Design review of a nanobody against an S1 motif domain

The starting design is a nanobody (VHH) of 118 residues, modelled with all three CDR loops and part of its framework against the S1 motif domain of polyribonucleotide nucleotidyltransferase from Phocaeicola vulgatus. Every structure and outcome here is a computed prediction, and none comes from a binding experiment.

Target sequence: GEVYVGKVRSVMPYGVFVEFLPGKDGLLHISEIDWKRLETIEEAGLKEGDEIEVKLLDIDPKTGKFKLSHK

Starting design: QVQLVEYGGGSVQAGGYLRLSCVASGSTSSIEVMGWYRQAPGKERELVASIYSPGSIHYADSVKGRFTISRDNAKNTVYLQMNSLKPEDTAVYYCAAHVYTGGPTEYWGQGTQVTVSS

Computed backbone of the complex, before any changes:
């Protein structure tokens, strides 16, 4: 549940990957960016290198993957 | 190394329905997101739906309310239920698996044809 200032590393149609700690990247899925529905990832206005506040929602116990939210 | 196989394509009349499935094999634990894309003749491939988790699903506006994506992790299978089909839904539908290991990598199925007649 902690909040981090992360850096956008990749922008994909389904979301963005954000480095929220050194060497730790998580997925910010397009559905998790805003309370308002985004039609396309371009509507988020994010580009590689941008800083964004993200909340760590979960670490998948099977894979160790980091689930992020900006809501 | 992820292999994807799509099933369920075919021809239907407008207003009909089809259910696509995509079975993943190989290193499936590395998959971040599963998605369905489509490509109509003369058009670019477009994202139709993606699923990260049961609470993190996205649809293109053109299919929202008509299509439903779901995932069965025990079977490594993702589904696309397509209702109220329209001629403009005619396309080759591709399943994609999105992996992130130091950067994004994507794996694609061979595609399955969906044809909707008026």
């Amino acid at each position: 549940g902690e909040v981090y200032v992360g850096k956008v590393r990749s922008v994909m149609p389904y979301g963005v990957f954000v480095e929220f700690l050194p060497g730790k990247d998580g997925l910010l899925h397009i559905s998790e960016i805003d309370w308002k529905r985004l039609e396309t990832i371009e509507e988020a206005g994010l580009k590689e290198g941008d800083e964004i506040e993200v909340k760590l929602l979960d670490i998948d116990p099977k894979t160790g993957k980091f689930k992020l939210s900006h809501k | 190394q992820v292999q994807l196989v799509e099933y369920g394509g075919g021809s239907v009349q407008a207003g009909g329905y089809l259910r696509l499935s995509c079975v993943a094999s190989g290193s499936t634990s590395s998959i971040e997101v599963m998605g369905w894309y489509r490509q109509a003749p003369g058009k670019e491939r477009e994202l139709v739906a993606s699923i990260y988790s049961p609470g993190s699903i996205h649809y293109a506006d053109s299919v929202k309310g008509r299509f439903t994506i779901s995932r069965d992790n025990a079977k490594n299978t993702v589904y696309l239920q397509m209702n109220s089909l329209k001629p403009e839904d005619t396309a080759v539908y591709y399943c994609a698996a999105h992996v992130y290991t130091g950067g994004p990598t994507e794996y694609w199925g061979q595609g399955t044809q969906v044809t909707v007649s008026s």

Numbering is sequential along each chain, not an antibody scheme. In CDR1, the backbone of Ser29, Ser30 and Ile31 hydrogen-bonds to target Lys65, while binder Glu32 rests on target Phe17 and Lys65. CDR2 covers the target's Leu27, His29 and Lys67, and reaches its Glu39 through His58. In CDR3, His98 lies against target Tyr14, Tyr100 against target Phe17 and Asp25, and Pro104 against target Ser10 and Met12. From the framework, Leu47 meets target Pro13 and Tyr14, and Asp61 forms a salt bridge with target Arg37. Each mutant is compared with the baseline, the best design up to that point.

The first mutant changes serine 29 to histidine, isoleucine 31 to methionine, serine 53 to lysine and serine 56 to arginine. It scores far below the starting design, which remains the baseline, and has no reliable pose. Both CDR2 serines hydrogen-bond to target Lys67, so long cationic replacements plausibly repel it, though no swap is tested alone.

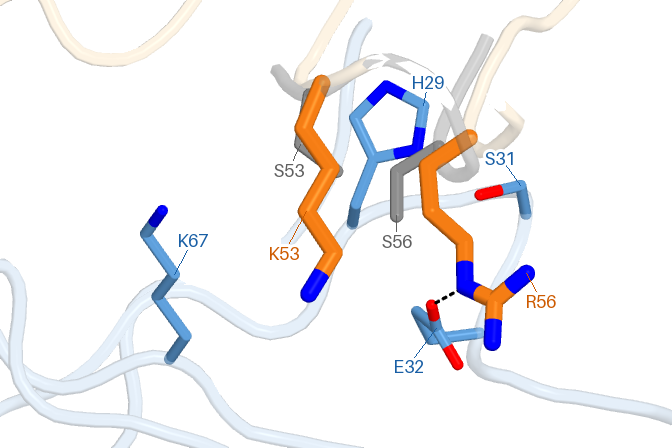
Serine 56 to arginine and serine 53 to lysine near target Glu32 and Lys67, with old side chains gray, new ones orange and target residues blue. Here and below, any dashes link polar atoms that lie close in one sampled model; the discussion ignores those that don't recur across predictions.

Swapping glutamate 32 to tryptophan, valine 33 to threonine, tyrosine 52 to leucine and tyrosine 59 to phenylalanine improves predicted binding, and all four enter the baseline. Trp32 keeps the glutamate's contacts with target Phe17 and Lys65 and spreads onto Gly26, Leu27 and Phe66. Leu52 still covers target His29 and Lys67, and Phe59 retains the backbone bond to target Arg37. The added packing may outweigh Thr33's looser hold on target Tyr14 and the loss of Ser30's backbone bond.

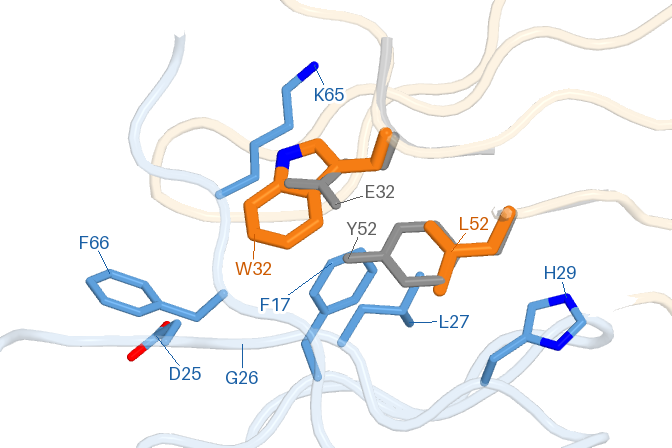
Glutamate 32 to tryptophan and tyrosine 52 to leucine, with target Phe17, Leu27, His29 and Lys65.

A mutant with serine 50 to valine, leucine 52 to asparagine, isoleucine 57 to threonine and tyrosine 100 to phenylalanine is strongly disfavored by the calculation and is dropped. It cannot be placed with confidence. It removes the hydroxyls with which Ser50 bonds to target His29 and Tyr100 to target Asp25, and either loss could contribute.

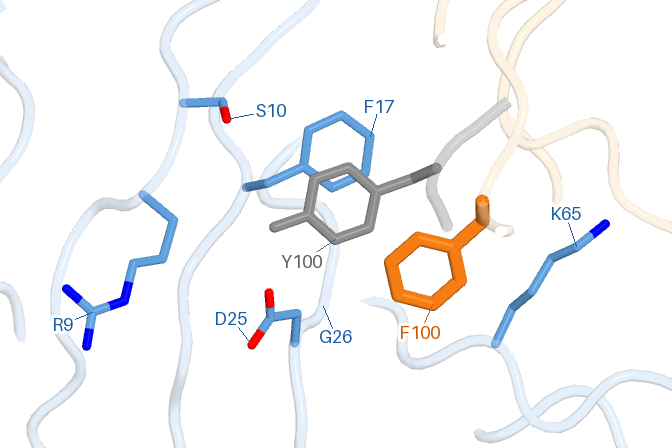
Tyrosine 100 to phenylalanine, laid onto the baseline pose, near target Phe17 and Asp25.

Next come tryptophan 32 to tyrosine, leucine 52 to alanine, phenylalanine 59 to aspartate and proline 104 to histidine. Predicted binding is sharply reduced, with no dependable pose, and the baseline stands. Alanine offers little to cover target His29 and Lys67, and losing proline may loosen CDR3 over target Ser10 and Met12, but the causes cannot be separated.

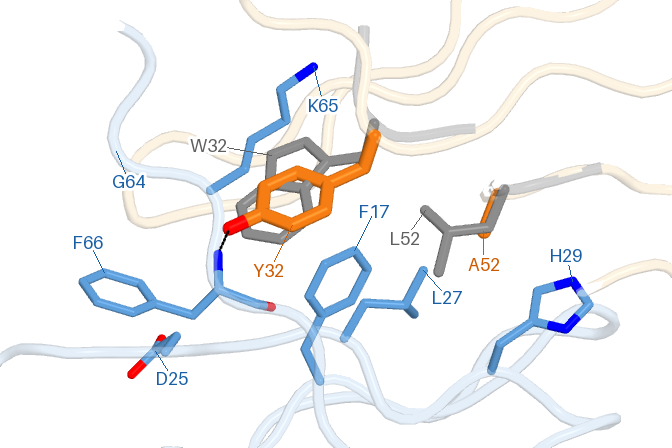
Tryptophan 32 to tyrosine and leucine 52 to alanine, with target Phe17, Leu27, His29 and Lys65.

Changing serine 50 to asparagine, leucine 52 to valine, serine 56 to asparagine and tyrosine 100 to valine also scores far below the baseline and is discarded. The model settles on no trustworthy arrangement. One possible cost is at position 100, where valine has neither a ring to lay on target Phe17 nor a hydroxyl for target Asp25.

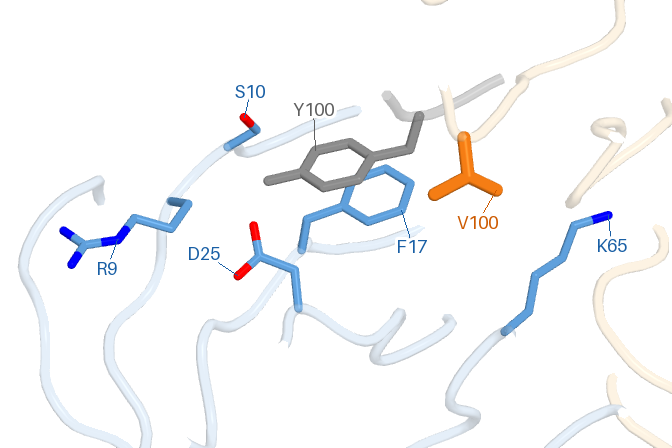
Tyrosine 100 to valine, laid onto the baseline pose, near target Phe17 and Asp25.

The single swap of histidine 98 to glycine is favored and becomes the baseline. The histidine lay against target Tyr14, which glycine only grazes, but binder Glu106 now reaches that tyrosine and Pro104 gains contact with target Phe17. Removing the side chain appears to let the rest of CDR3 settle closer.

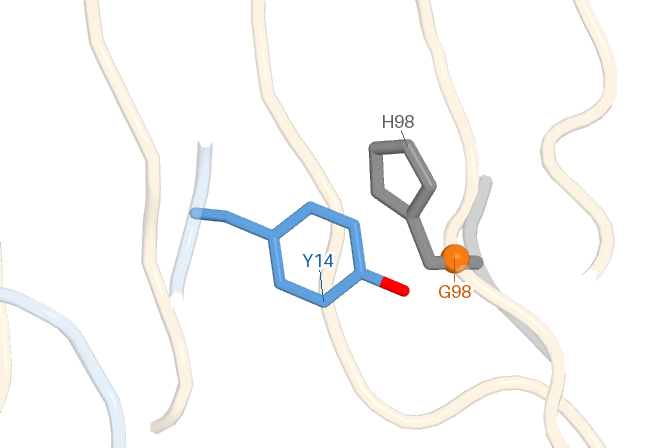
Histidine 98 to glycine beside target Tyr14.

With serine 30 to threonine and tryptophan 32 to aspartate, predicted binding is improved, and both are kept. Asp32 gives up the tryptophan's broad coverage, but still touches target Phe17 and adds a salt bridge to target Lys65. Backbone bonds to that lysine now come from Thr30 and Tyr100 instead of binder residues 29 and 31. Thr33 gains contact with target Leu27 as Leu52 loses it. Charge pairing may be worth more than bulk here, although the two swaps share the result.

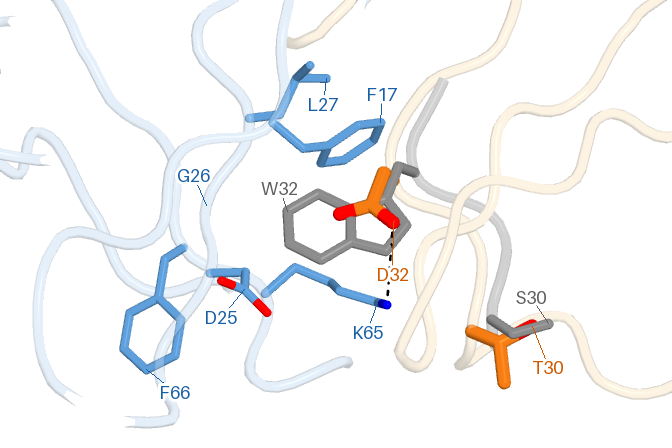
Tryptophan 32 to aspartate and serine 30 to threonine, near target Phe17 and Lys65.

Threonine 33 to valine, on its own, scores below the baseline and is not adopted. Both side chains, similar in shape, rest on target Tyr14 and Leu27, so the contacts do not explain the drop.

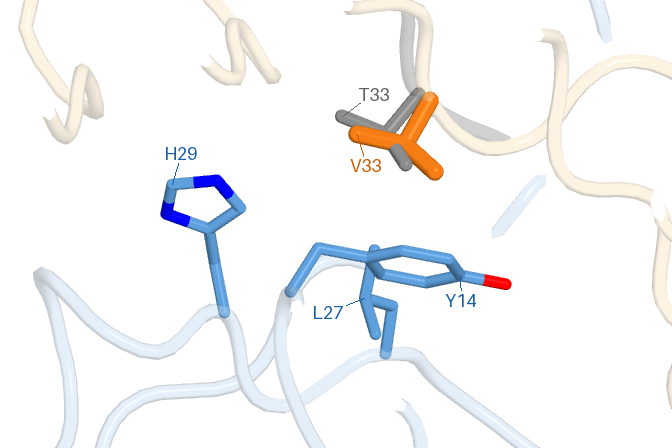
Threonine 33 to valine among target Tyr14, Leu27 and His29.

Serine 50 to asparagine with serine 56 to tyrosine leaves predicted binding essentially unchanged, so the baseline keeps its serines. Asn50 preserves the hydrogen bond to target His29 and also touches Tyr14. Tyr56 trades a hydrogen bond to target Glu32 for packing across Glu32, Leu57 and Lys67. Gains and losses seem to cancel, and Asn50 is evidently tolerable in this setting.

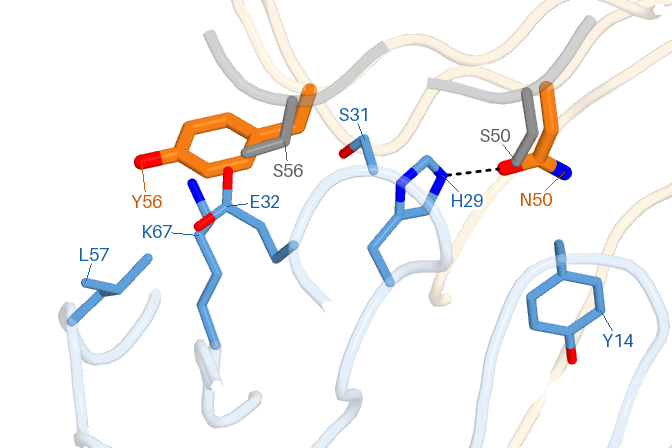
Serine 56 to tyrosine and serine 50 to asparagine, with target Tyr14, His29, Glu32, Leu57 and Lys67.

The calculation heavily disfavors the combination of aspartate 32 to serine, serine 50 to leucine, phenylalanine 59 to proline and valine 99 to proline, and none is retained. No convincing pose emerges. The side chains that paired with target Lys65 and His29 are both gone, and the prolines may distort the backbone, including where residue 59 bonds to target Arg37.

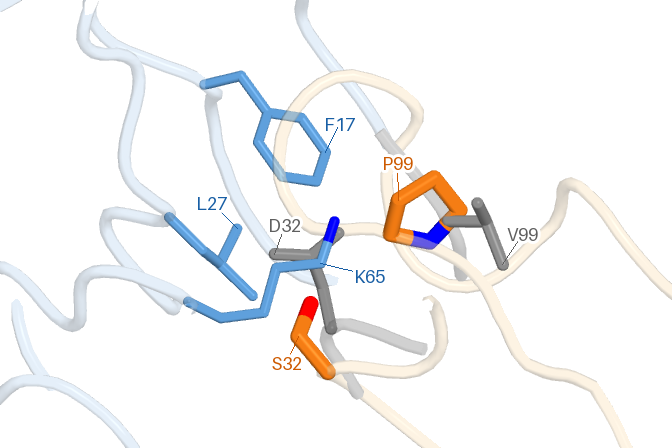
Aspartate 32 to serine and valine 99 to proline, laid onto the baseline pose, with target Phe17, Leu27 and Lys65.

Pairing threonine 33 to valine with histidine 58 to tyrosine scores above the baseline, and both carry forward. Val33 has the same partners as the threonine. Tyr58, like the histidine, lies on target Ile30 and bonds to the backbone of target Glu39, though it no longer packs against that glutamate. Since Val33 alone was disfavored, the gain probably comes from Tyr58, whose larger ring may suit the isoleucine, or from the combination.

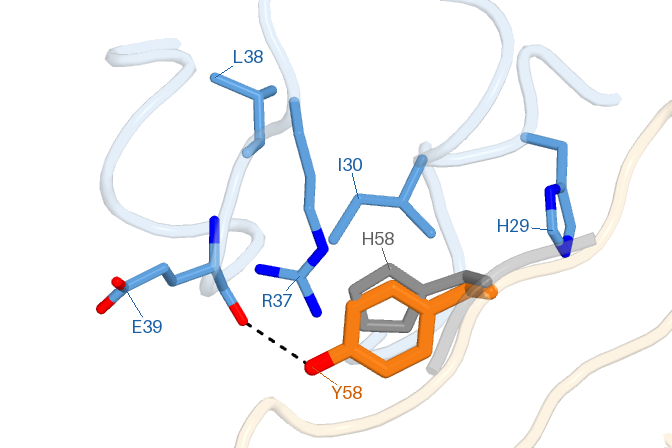
Histidine 58 to tyrosine near target Ile30, Arg37 and Glu39.

The next mutant carries serine 29 to asparagine, serine 53 to threonine, glycine 55 to serine and isoleucine 57 to threonine. It is favored and becomes the baseline. Thr53 now packs against target Lys67, which the serine only brushed. Asn29 and Thr57 stay at the fringe of the interface, and Ser55 has no lasting contact. The extra methyl at 53 may help, but these small changes do not clearly account for the gain.

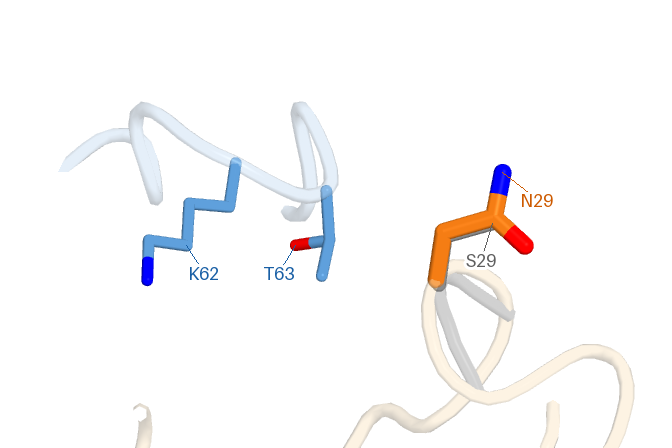
Serine 29 to asparagine near target Lys62 and Thr63.

Predicted binding is reduced by tyrosine 58 to valine with glutamate 106 to aspartate, and neither is kept. Val58 touches target His29 and Ile30 but cannot bond to the Glu39 backbone, while position 106 remains peripheral. Binder Phe59 and Asp61 both lose their bonds to target Arg37, and Leu47 leaves target Tyr14. This suggests that Tyr58 steadies that whole edge of the interface.

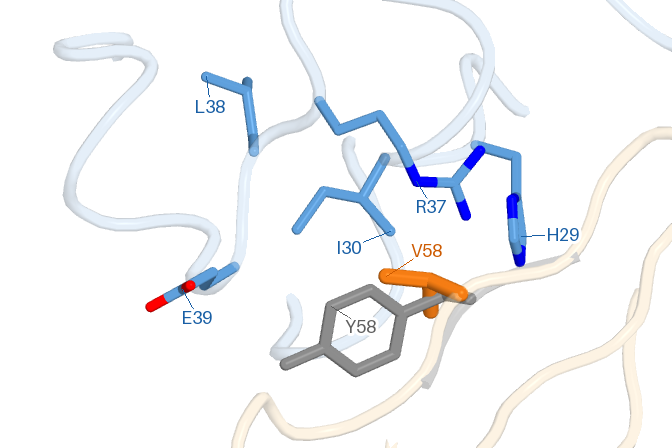
Tyrosine 58 to valine near target His29, Ile30, Arg37 and Glu39.

Serine 50 to arginine, isoleucine 51 to glycine, tyrosine 58 to aspartate and tyrosine 100 to alanine together score far below the baseline and are set aside. The binding position becomes uncertain. The rings covering target Ile30 and Phe17 both disappear, and Asp58 would bring negative charge near target Glu39, so several explanations are open.

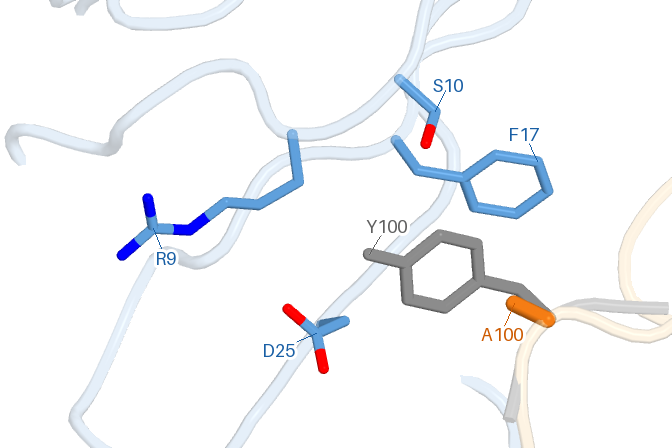
Tyrosine 100 to alanine, laid onto the baseline pose, near target Phe17 and Asp25.

For threonine 28 to leucine, aspartate 32 to isoleucine, serine 50 to tyrosine and tyrosine 58 to alanine, predicted binding falls steeply and the baseline holds. Again there is no reliable pose. Isoleucine cannot pair with the charge of target Lys65, alanine cannot reach the target's Glu39 backbone, and a tyrosine may crowd target His29.

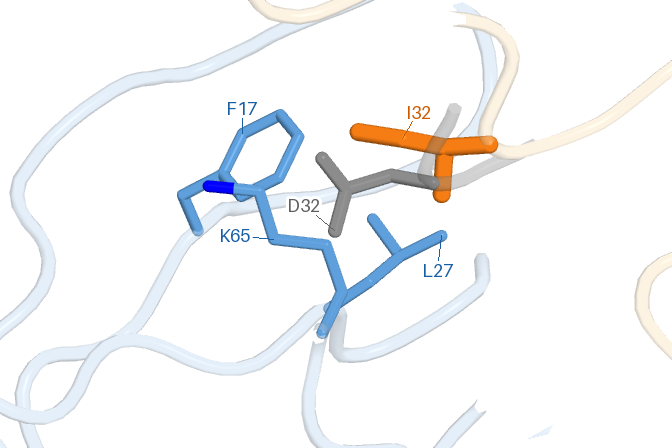
Aspartate 32 to isoleucine, with target Phe17, Leu27 and Lys65.

Serine 50 to arginine, now alone, is strongly disfavored and is rejected. This swap is enough to lose a confident pose, and could by itself explain the earlier mutant containing it. The space beside target His29 accepts serine or asparagine, so a long, charged side chain probably does not fit.

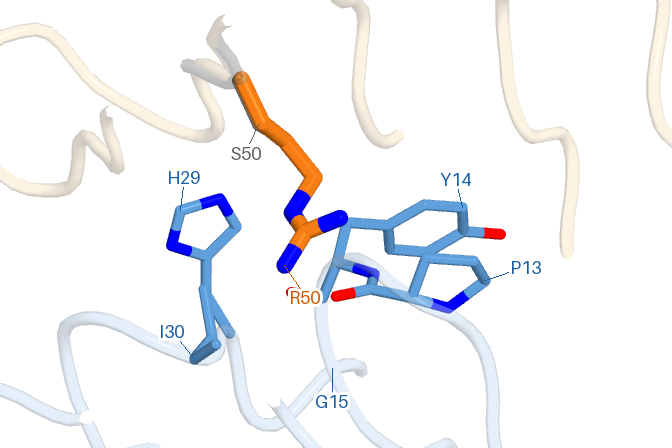
Serine 50 to arginine, laid onto the baseline pose, near target Tyr14, His29 and Ile30.

Glycine 98 to phenylalanine greatly reduces predicted binding, and the glycine stays. A ring might be expected to stack on target Tyr14, yet no credible pose results. With glycine also outscoring histidine, the likely reading is that CDR3 needs room or backbone freedom here.

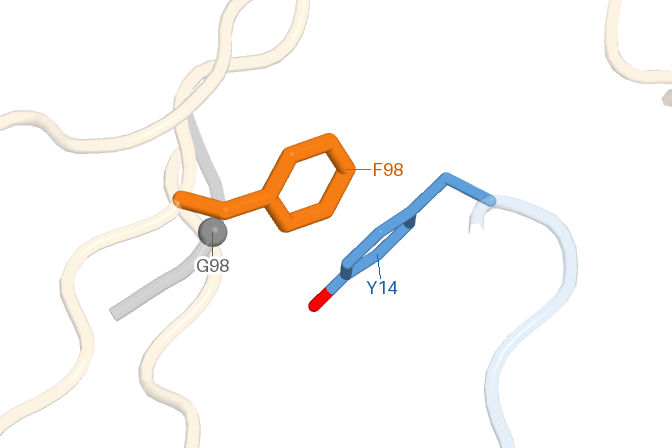
Glycine 98 to phenylalanine beside target Tyr14.

The mutant with threonine 28 to tyrosine and leucine 52 to tyrosine scores far below the baseline and is not taken up. Tyr28 makes no steady contact, where the threonine grazed target Thr63. Tyr52 keeps the leucine's contacts with target His29 and Lys67, and adds packing and a hydrogen bond to the backbone at target Leu27. The contacts do not explain the loss, and more of them need not mean a better prediction.

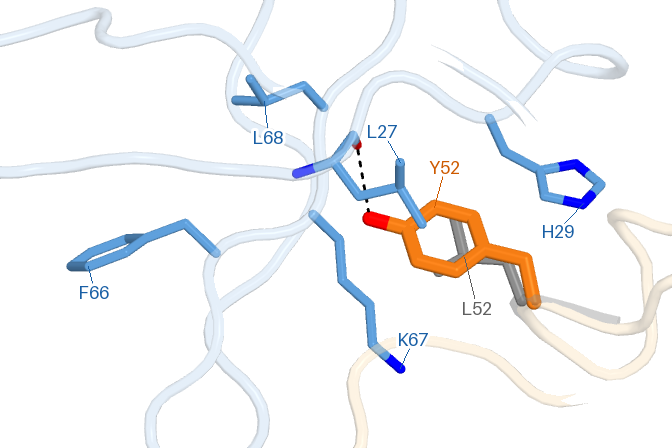
Leucine 52 to tyrosine among target Leu27, His29 and Lys67.

Threonine 30 to tyrosine with tyrosine 58 to glycine is disfavored by a wide margin, leaving the baseline in place. Tyr30 keeps the backbone bond to target Lys65, whereas Gly58 loses the bond to the target's Glu39 backbone and hardly reaches Ile30. The missing ring at 58 is the likelier cause, in line with the valine mutant.

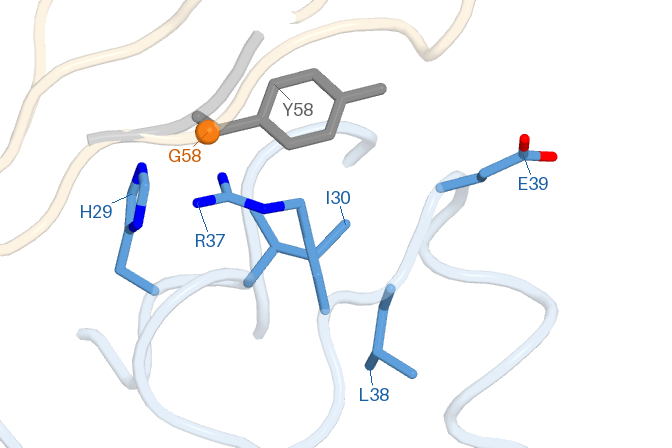
Tyrosine 58 to glycine near target His29, Ile30 and Glu39.

The best design overall is the baseline that emerged from the swaps at 29, 53, 55 and 57. It scores far above the start and has a confidently predicted interface. It carries Asn29, Thr30, Asp32, Leu52, Thr53, Ser55, Thr57, Tyr58, Phe59 and Gly98, with position 33 back at valine.

Final design: QVQLVEYGGGSVQAGGYLRLSCVASGSTNTIDVMGWYRQAPGKERELVASILTPSSTYFADSVKGRFTISRDNAKNTVYLQMNSLKPEDTAVYYCAAGVYTGGPTEYWGQGTQVTVSS

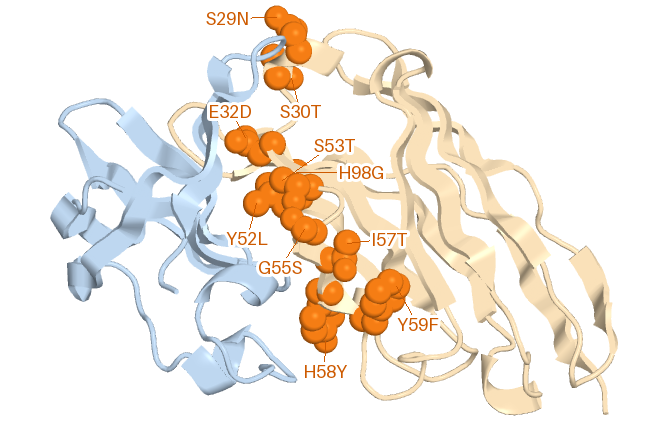
The final complex, with the target pale blue, the binder pale orange and side chains that differ from the start as orange spheres.

The predictions favor a binder that covers the target's Tyr14, Phe17, Leu27 and His29 and makes polar contacts around them. The clearest preferences are a small polar residue at binder position 50 to bond with target His29, glycine at 98 beside target Tyr14, and tyrosine at 58 to span target Ile30 and the Glu39 backbone. On evidence from combined swaps, they also favor aspartate at 32 for target Lys65, and leucine at 52 and threonine at 53 against target Lys67. Tyr100 on target Phe17 and Asp25 is worth keeping, though it was never changed alone, and the Asp61 salt bridge to target Arg37 persists in the final model. The calculations argue against arginine at 50, rings at 98 and small residues at 58 and, less firmly, against positive charge at 53 and 56 or added tyrosines at 28 and 52.